# Side-chain preferences of a nanobody against a STAS/SEC14 domain protein

A single tryptophan, set in a helix, marks a site otherwise made of small, aliphatic and charged residues and one phenylalanine. The site belongs to a STAS/SEC14 domain-containing protein from Alphaproteobacteria, and the binder is a 124-residue nanobody. All structures and binding outcomes here are computed predictions, and none is measured in an assay.

Target sequence: MPLHWIIDSRTRLVAVTAEGDFTRTDLEAYLRAVDGGGAVAWRKLFDARHGRPAMGQDDMLAVSVLFRGYHQRGPVGALALVVTDAQAERVSRALGVLASADRSMRIFDDLDKARRWIESVPA

Starting nanobody: QVKLEESGGGSVQTGGSLRLTCAASGRTSYILLTGWFRQAPGKEREFVSGISRNAEFIGYADSVKGRFTISRDNAKNTVDLQMNSLKPEDTAIYYCAASDEFSRKLPASTFEYWGQGTQVTVSS

Modelled complex:
Amino acid sequence: MPLHWIIDSRTRLVAVTAEGDFTRTDLEAYLRAVDGGGAVAWRKLFDARHGRPAMGQDDMLAVSVLFRGYHQRGPVGALALVVTDAQAERVSRALGVLASADRSMRIFDDLDKARRWIESVPA
Amino acid sequence: QVKLEESGGGSVQTGGSLRLTCAASGRTSYILLTGWFRQAPGKEREFVSGISRNAEFIGYADSVKGRFTISRDNAKNTVDLQMNSLKPEDTAIYYCAASDEFSRKLPASTFEYWGQGTQVTVSS
Repeated sequence: MPLHWIIDSRTRLVAVTAEGDFTRTDLEAYLRAVDGGGAVAWRKLFDARHGRPAMGQDDMLAVSVLFRGYHQRGPVGALALVVTDAQAERVSRALGVLASADRSMRIFDDLDKARRWIESVPA
Repeated sequence: QVKLEESGGGSVQTGGSLRLTCAASGRTSYILLTGWFRQAPGKEREFVSGISRNAEFIGYADSVKGRFTISRDNAKNTVDLQMNSLKPEDTAIYYCAASDEFSRKLPASTFEYWGQGTQVTVSS
């Protein structure tokens, strides 16, 4: 329940909202849902402003291995990530886990700007 | 607003070395990608090197691979370009650039913030 997502096939967009503390298990469940829905290559809009990762270093390593697995299987979609000013430093540093894929990523402090950008990226 | 300020430019002989520094200030927490571009007189601005926030992605133009090294210092909020084995064709104005966007393709259009530039001159 800390991660809520909508996989919208009409727009080929995965919209994710984080609310409260979320764990490695929550992220793994999200990634499995995206994979099971055939949406790995779709655009993602991730609103993290009300979320807090509850993950240690071992958890982050395990998640990074999972992401590399998806990246090696085929294209992944562009990512728009929405954060608060207080989160921005930690989140921008952590996005390096995702840098192995040939995808565009962009960080925002405003959900409407993020939505406009991700919708302008080819589906 | 992000402000970028380059330093370390100057004149050197062929084979010499220079170290450029890009200092970022302002709303820097959102920057995902920092890079160096250069523009020689009469030429288009071209990519030199780029580095992601956590240094897991580093890219170089083919013309500088093995001679130039990009690095970042997170405590100082700086990105450096160490330029070794300099050649006359490296003569240009060098610009620091940064973006809230990360892309492995690194076109100039990806970069939103630009410094004023610093002159590098390599003599024979």

Numbering is sequential along each chain and follows no antibody scheme. Residues belong to the nanobody unless labelled as the target's. Each variant is built on the working design, the best found up to that point.

## N54S, K105R, S109E and E112D

Benchmarked against the working design, this variant ranks about equally for predicted binding and is set aside. In CDR2, S54 trades packing on target G96 for a hydrogen bond to the backbone of target R93. In CDR3, R105 gains a salt bridge to target D102, D112 keeps one to target R106, and position 109 still has no steady contact.

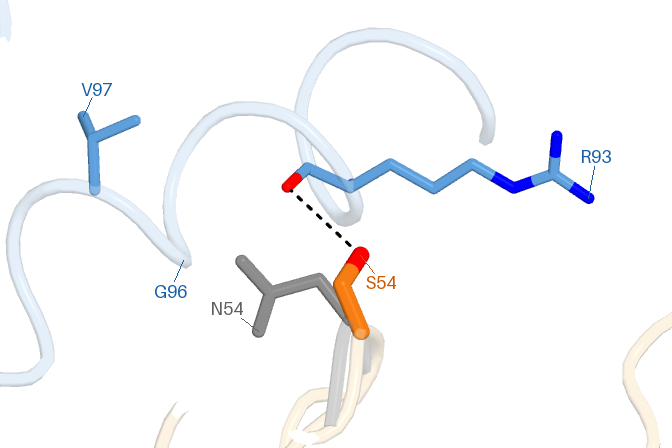
N54S near target R93, G96 and V97, with the old side chain gray, the new one orange and target residues blue. Dashes in these pictures mark polar contacts in a single prediction; the text goes by what most predictions agree on, which may be fewer bonds.

## Y30P and D100A

The predicted effect of Y30P with D100A on affinity is strongly detrimental, and no reliable complex emerges. Y30, in CDR1, ordinarily covers target V83, A88 and I107–D109 and hydrogen-bonds to target D85, while D100, in CDR3, pairs backbones with target I107. Proline probably cannot cover so broad a patch, although either substitution may be responsible.

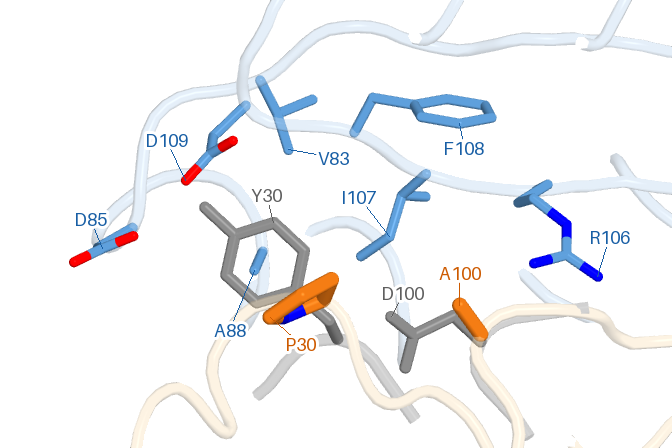
Y30P and D100A near target V83, D85, A88 and I107.

## R27Y and E101D

R27Y with E101D is predicted to be highly unfavorable for binding, leaving the nanobody's placement uncertain. The original residues form salt bridges, R27 in CDR1 with target D109 and E101 in CDR3 with target R106. Tyrosine removes one charge and aspartate shortens the reach of the other, which may endanger both pairs.

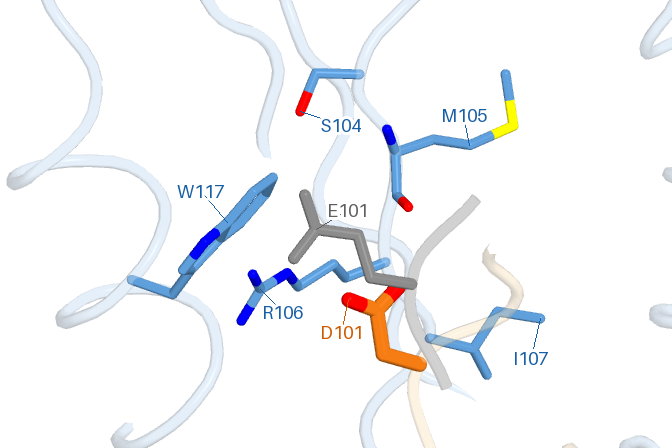
E101D near target S104, R106 and W117.

## Y30W and D100N

The binder with Y30W and D100N is predicted to outbind the working design and replaces it. W30 retains tyrosine's packing partners and adds target T84 and D85, keeping one of the hydrogen bonds to the latter. N100 preserves the backbone pairing with target I107, and E101 now reaches target W117. The larger ring plausibly covers the patch better, but its contribution is not isolated.

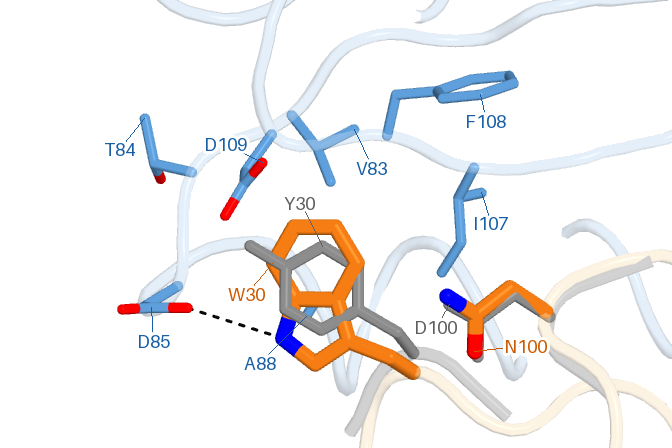
Y30W and D100N near target V83, T84, D85 and I107.

## L32M, S52K, N54R and F102S

When these substitutions are applied, binding should weaken, so the working design stands. M32 adds packing on target L95, and K52 only grazes the surface. R54 pairs with target E89 but lies near the like charge of target R93. S102 keeps its backbone bond to target M105 yet loses phenylalanine's packing on that residue and target A99. Repulsion and lost nonpolar contact may outweigh the gains.

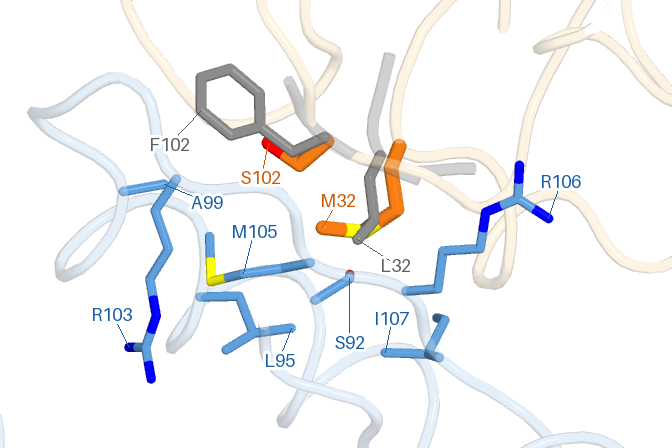
F102S and L32M near target L95, A99, M105 and I107.

## N54D and S103T

This variant ranks above the working design for predicted binding and is carried forward. T103, in CDR3, packs against and hydrogen-bonds to target S104, which serine scarcely reached. D54 stays on target G96 but loses the backbone bond to target R93, while E56 gains a salt bridge with target R68 and packing on target A99. The benefit could come from either loop.

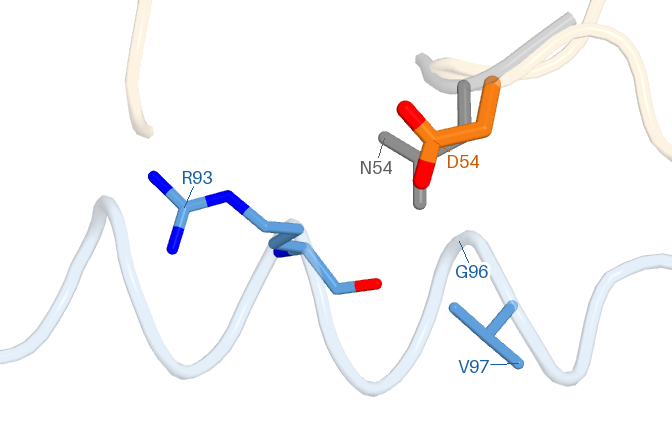
N54D near target R93, G96 and V97.

## E56G and E101Q

The expected effect of E56G with E101Q on affinity is severely detrimental. G56 gives up the bridge to target R68 and packing on target V97 and A99. Q101 still rests on target R106 but leaves target W117 and lacks a complementary charge. A new salt bridge from D54 to target R93 apparently cannot compensate.

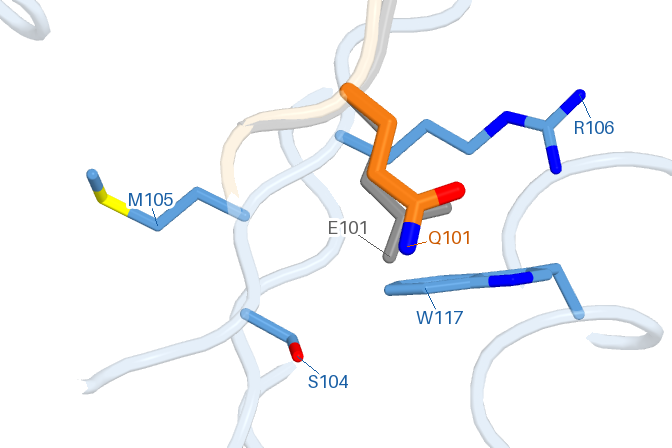
E101Q near target R106 and W117.

## W30N and F57L

W30N with F57L is predicted to be very unfavorable for binding and yields no dependable model of the complex. F57, in CDR2, only brushes target A99, whereas W30 spans a broad patch. Replacing that ring with a small polar amide is the likelier cause.

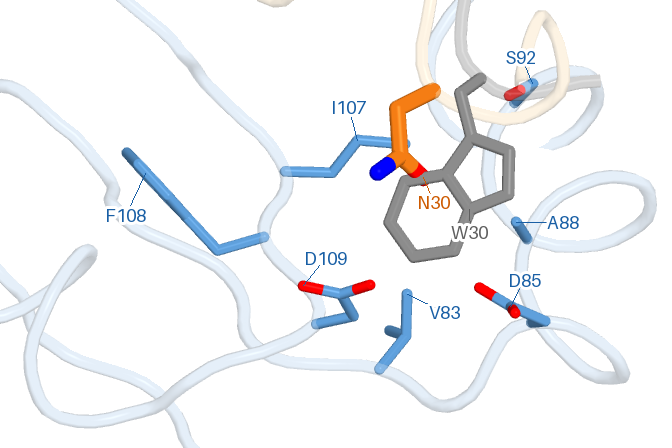
W30N near target V83, A88, I107 and F108.

## S29Q and E56M

The binder with S29Q and E56M is expected to underperform the working design. Q29, in CDR1, still packs on target A88 and E89 but loses serine's hydrogen bond to the latter. M56 forfeits the bridge to target R68 and only skims target G96 and V97. Neither side chain appears to replace the polar contact it removes.

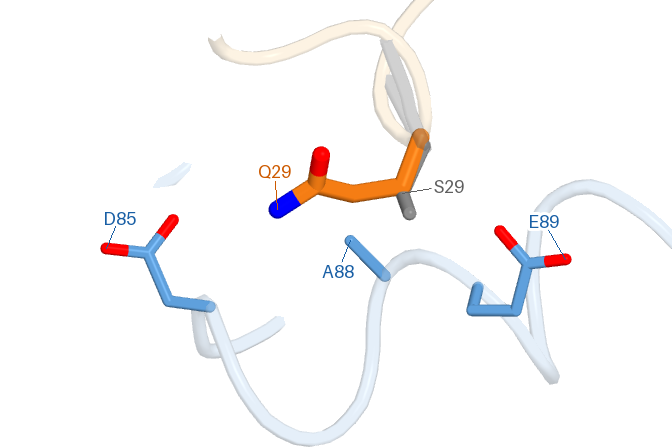
S29Q near target D85, A88 and E89.

## S52V, D54A, F57M and N100G

With these substitutions, binding should weaken sharply. V52 takes up packing on target G96, A54 shifts to target R93, and M57 makes no lasting contact. E56 loses its hold on target R68, V97 and A99, suggesting a rearranged CDR2. G100 retains the backbone pairing with target I107, though its flexibility may carry a cost.

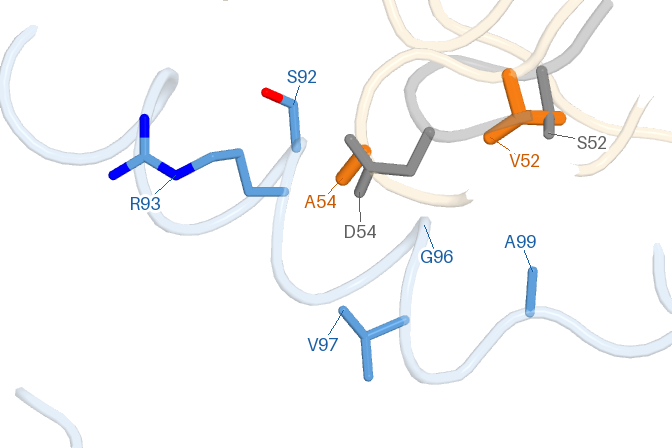
D54A and S52V near target R93, G96 and A99.

## N100D and E101V

Benchmarked against the working design, this variant ranks far lower for predicted binding. D100 forms a salt bridge with target R106 but loses the backbone pairing with target I107. V101 no longer reaches target W117, and W30 loses its hydrogen bond to target D85. Moving the acid one position along seems to disturb the wider fit.

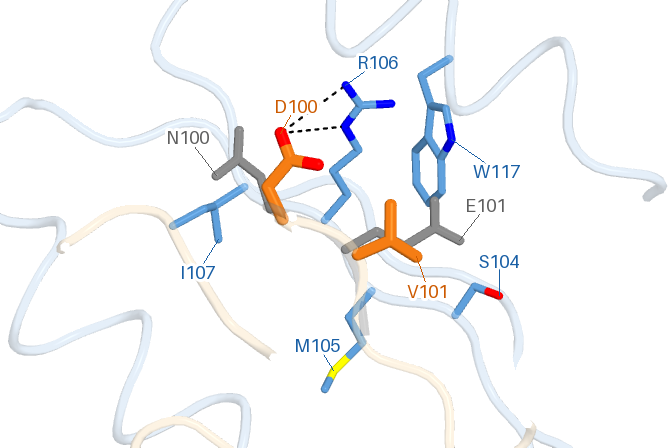
E101V and N100D near target R106, I107 and W117.

## R27Y and W30Y

The computed effect of R27Y with W30Y on affinity is markedly detrimental. Y27 offers hydrogen bonds in place of salt bridges to target D85 and D109, and Y30 gives up packing on target T84 and D85. This acid-flanked patch probably prefers a positive charge alongside the larger ring.

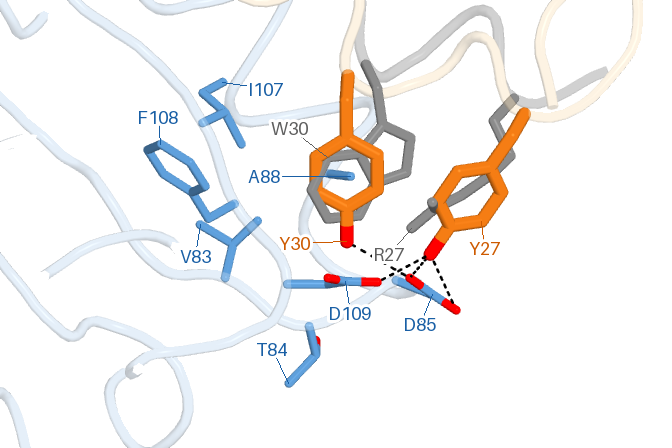
W30Y and R27Y near target T84, D85 and D109.

## R53S and R104G

R53S with R104G is predicted to be strongly unfavorable for binding. In CDR2, S53 loses the salt bridge to target E89, but removes a charge near target R93 and hydrogen-bonds to the backbone of target S92. In CDR3, G104 exchanges arginine's contacts with target S100 and D102 for a backbone bond to target A101. E56 also loses target R68. These contacts do not single out a cause.

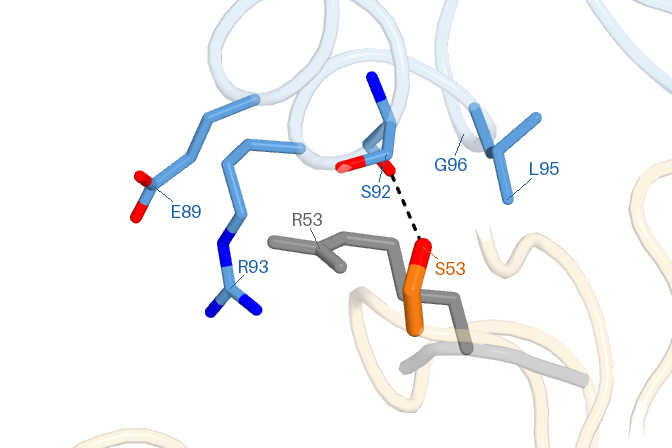
R53S near target E89, S92 and R93.

## R53S, E56S, T110I and E112D

The binder with these substitutions is predicted to outbind the working design and succeeds it. S53 and S56 hydrogen-bond to the backbone of target S92 and G96, respectively, while D54 settles against target R93 and L95. Small polar residues seem to fit this helix closely enough to offset lost salt bridges to target E89 and R68. I110, in CDR3, gains a backbone hydrogen bond to target R106, and D112 keeps its bridge there.

Because R53S occurs in both this variant and the preceding one, its companions evidently matter, and R104G becomes the likelier source of the earlier loss.

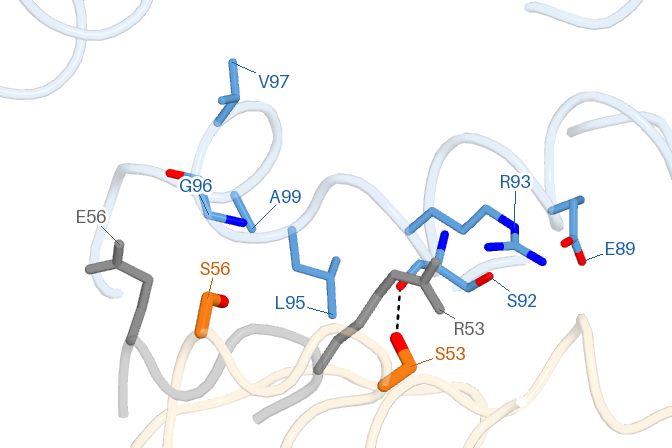
R53S and E56S near target S92, R93, G96 and V97.

## N100L, E101Q, I110V and D112E

Once these substitutions are made, binding should weaken greatly. Q101 loses a salt bridge to target R106 and a hydrogen bond to target S104, and V110 loses its backbone bond to target R106. L100 and E112 preserve their predecessors' contacts. Reduced engagement of the target arginine is a reasonable explanation.

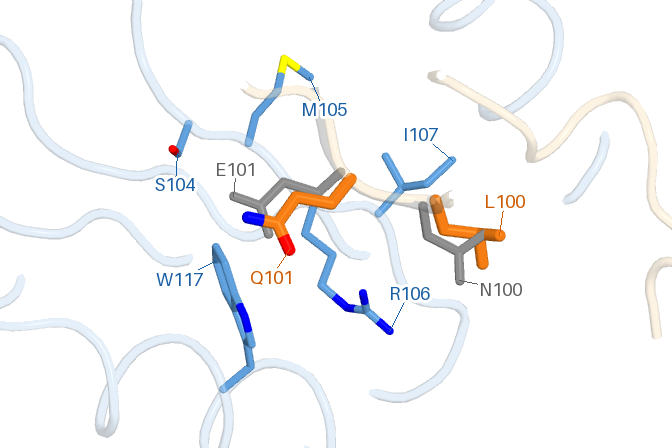
E101Q and N100L near target S104, R106 and I107.

## S29T, S53T, D54E and N100I

This variant ranks far below the working design for predicted binding, with no trustworthy placement on the target. Every new side chain is bulkier. S53 and D54 ordinarily hydrogen-bond to the target backbone between S92 and G96, where extra volume may fit poorly, but no substitution is tested alone.

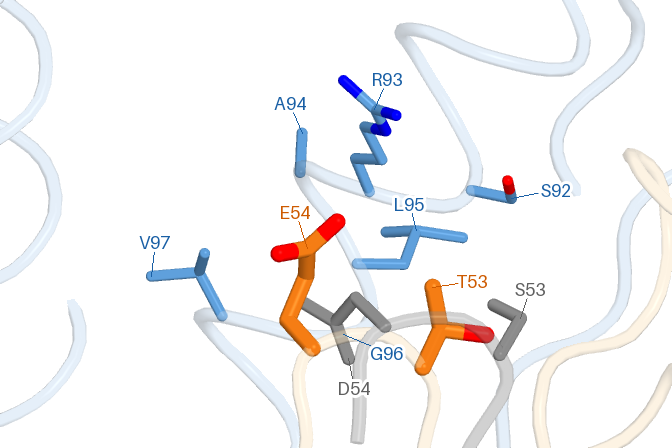
D54E and S53T near target S92, R93, L95 and G96.

## W30F, S56H, F102G and I110W

The predicted effect of these substitutions on affinity is heavily detrimental, and the bound arrangement is unresolved. F30 cannot supply the ring's hydrogen bond to target D85, and G102 removes the side chain that packs on target L95 and A99. H56 and W110 add bulk where their predecessors hydrogen-bond to target G96 and R106. Any of these could contribute.

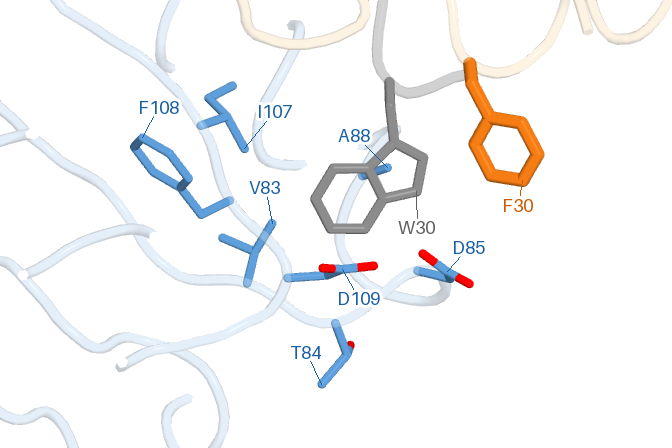
W30F near target V83, D85, I107 and F108.

## S29E and E101Y

S29E with E101Y is predicted to be highly unfavorable for binding. E29 places a negative charge close to target D85. Y101 packs on target S104, R106 and W117 but sacrifices glutamate's salt bridge and hydrogen bond. Aromatic packing seems insufficient to offset the poorer charge matching.

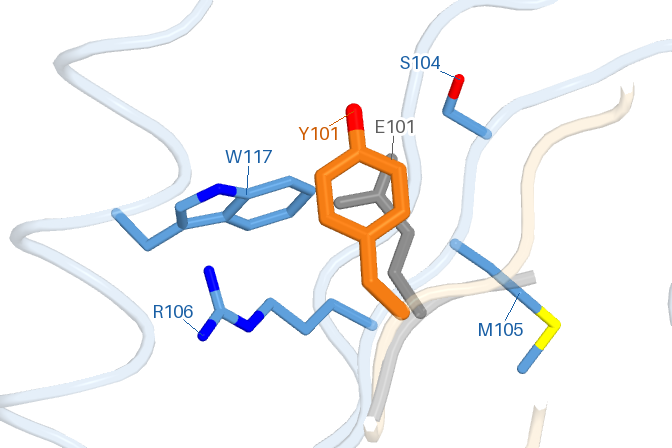
E101Y near target S104, R106 and W117.

## The resulting design

The best design carries Y30W, R53S, N54D, E56S, D100N, S103T, T110I and E112D. Its predicted binding far exceeds that of the starting nanobody, and its interface is modelled with confidence.

Final nanobody: QVKLEESGGGSVQTGGSLRLTCAASGRTSWILLTGWFRQAPGKEREFVSGISSDASFIGYADSVKGRFTISRDNAKNTVDLQMNSLKPEDTAIYYCAASNEFTRKLPASIFDYWGQGTQVTVSS

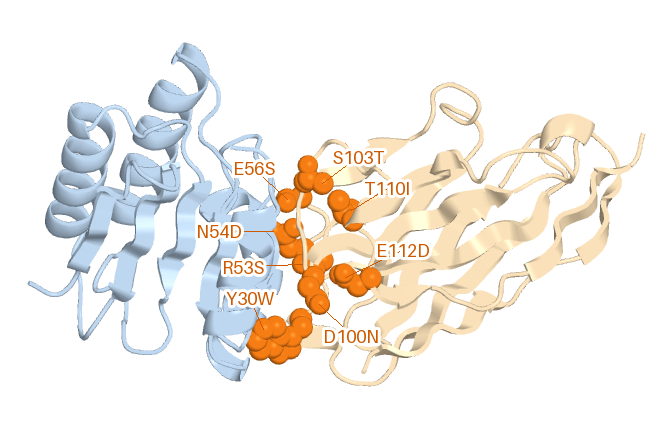
The whole final complex, with the target pale blue, the nanobody pale orange and side chains that differ from the start as orange spheres.

## What the target asks of a binder

Since substitutions always come in groups, preferences at individual positions remain inferences. In CDR1, the predictions favor tryptophan at 30, spread over target V83–D85, A88 and I107–D109, and arginine at 27 to pair with the flanking aspartates. Serine suits position 29, and L32 supplies nonpolar contact with target V91, L95 and I107. In CDR2, they favor short polar residues, S53, D54 and S56, that hydrogen-bond to the target backbone from S92 to G96.

In CDR3, the preferred arrangement pairs the backbones of N100 and F102 with target I107 and M105, with the phenylalanine ring on target L95 and A99. Target R106 takes salt bridges from E101 and an acid at 112, plus a backbone bond from I110. T103 rests on target S104, and R104 reaches the neighboring target loop.

The predictions argue against shrinking the rings at 30 and 102, replacing R27, E101 or R104, crowding CDR2, or placing an acid at 29. Every variant that replaces E101 fares much worse, even with aspartate, suggesting that reach matters there as well as charge.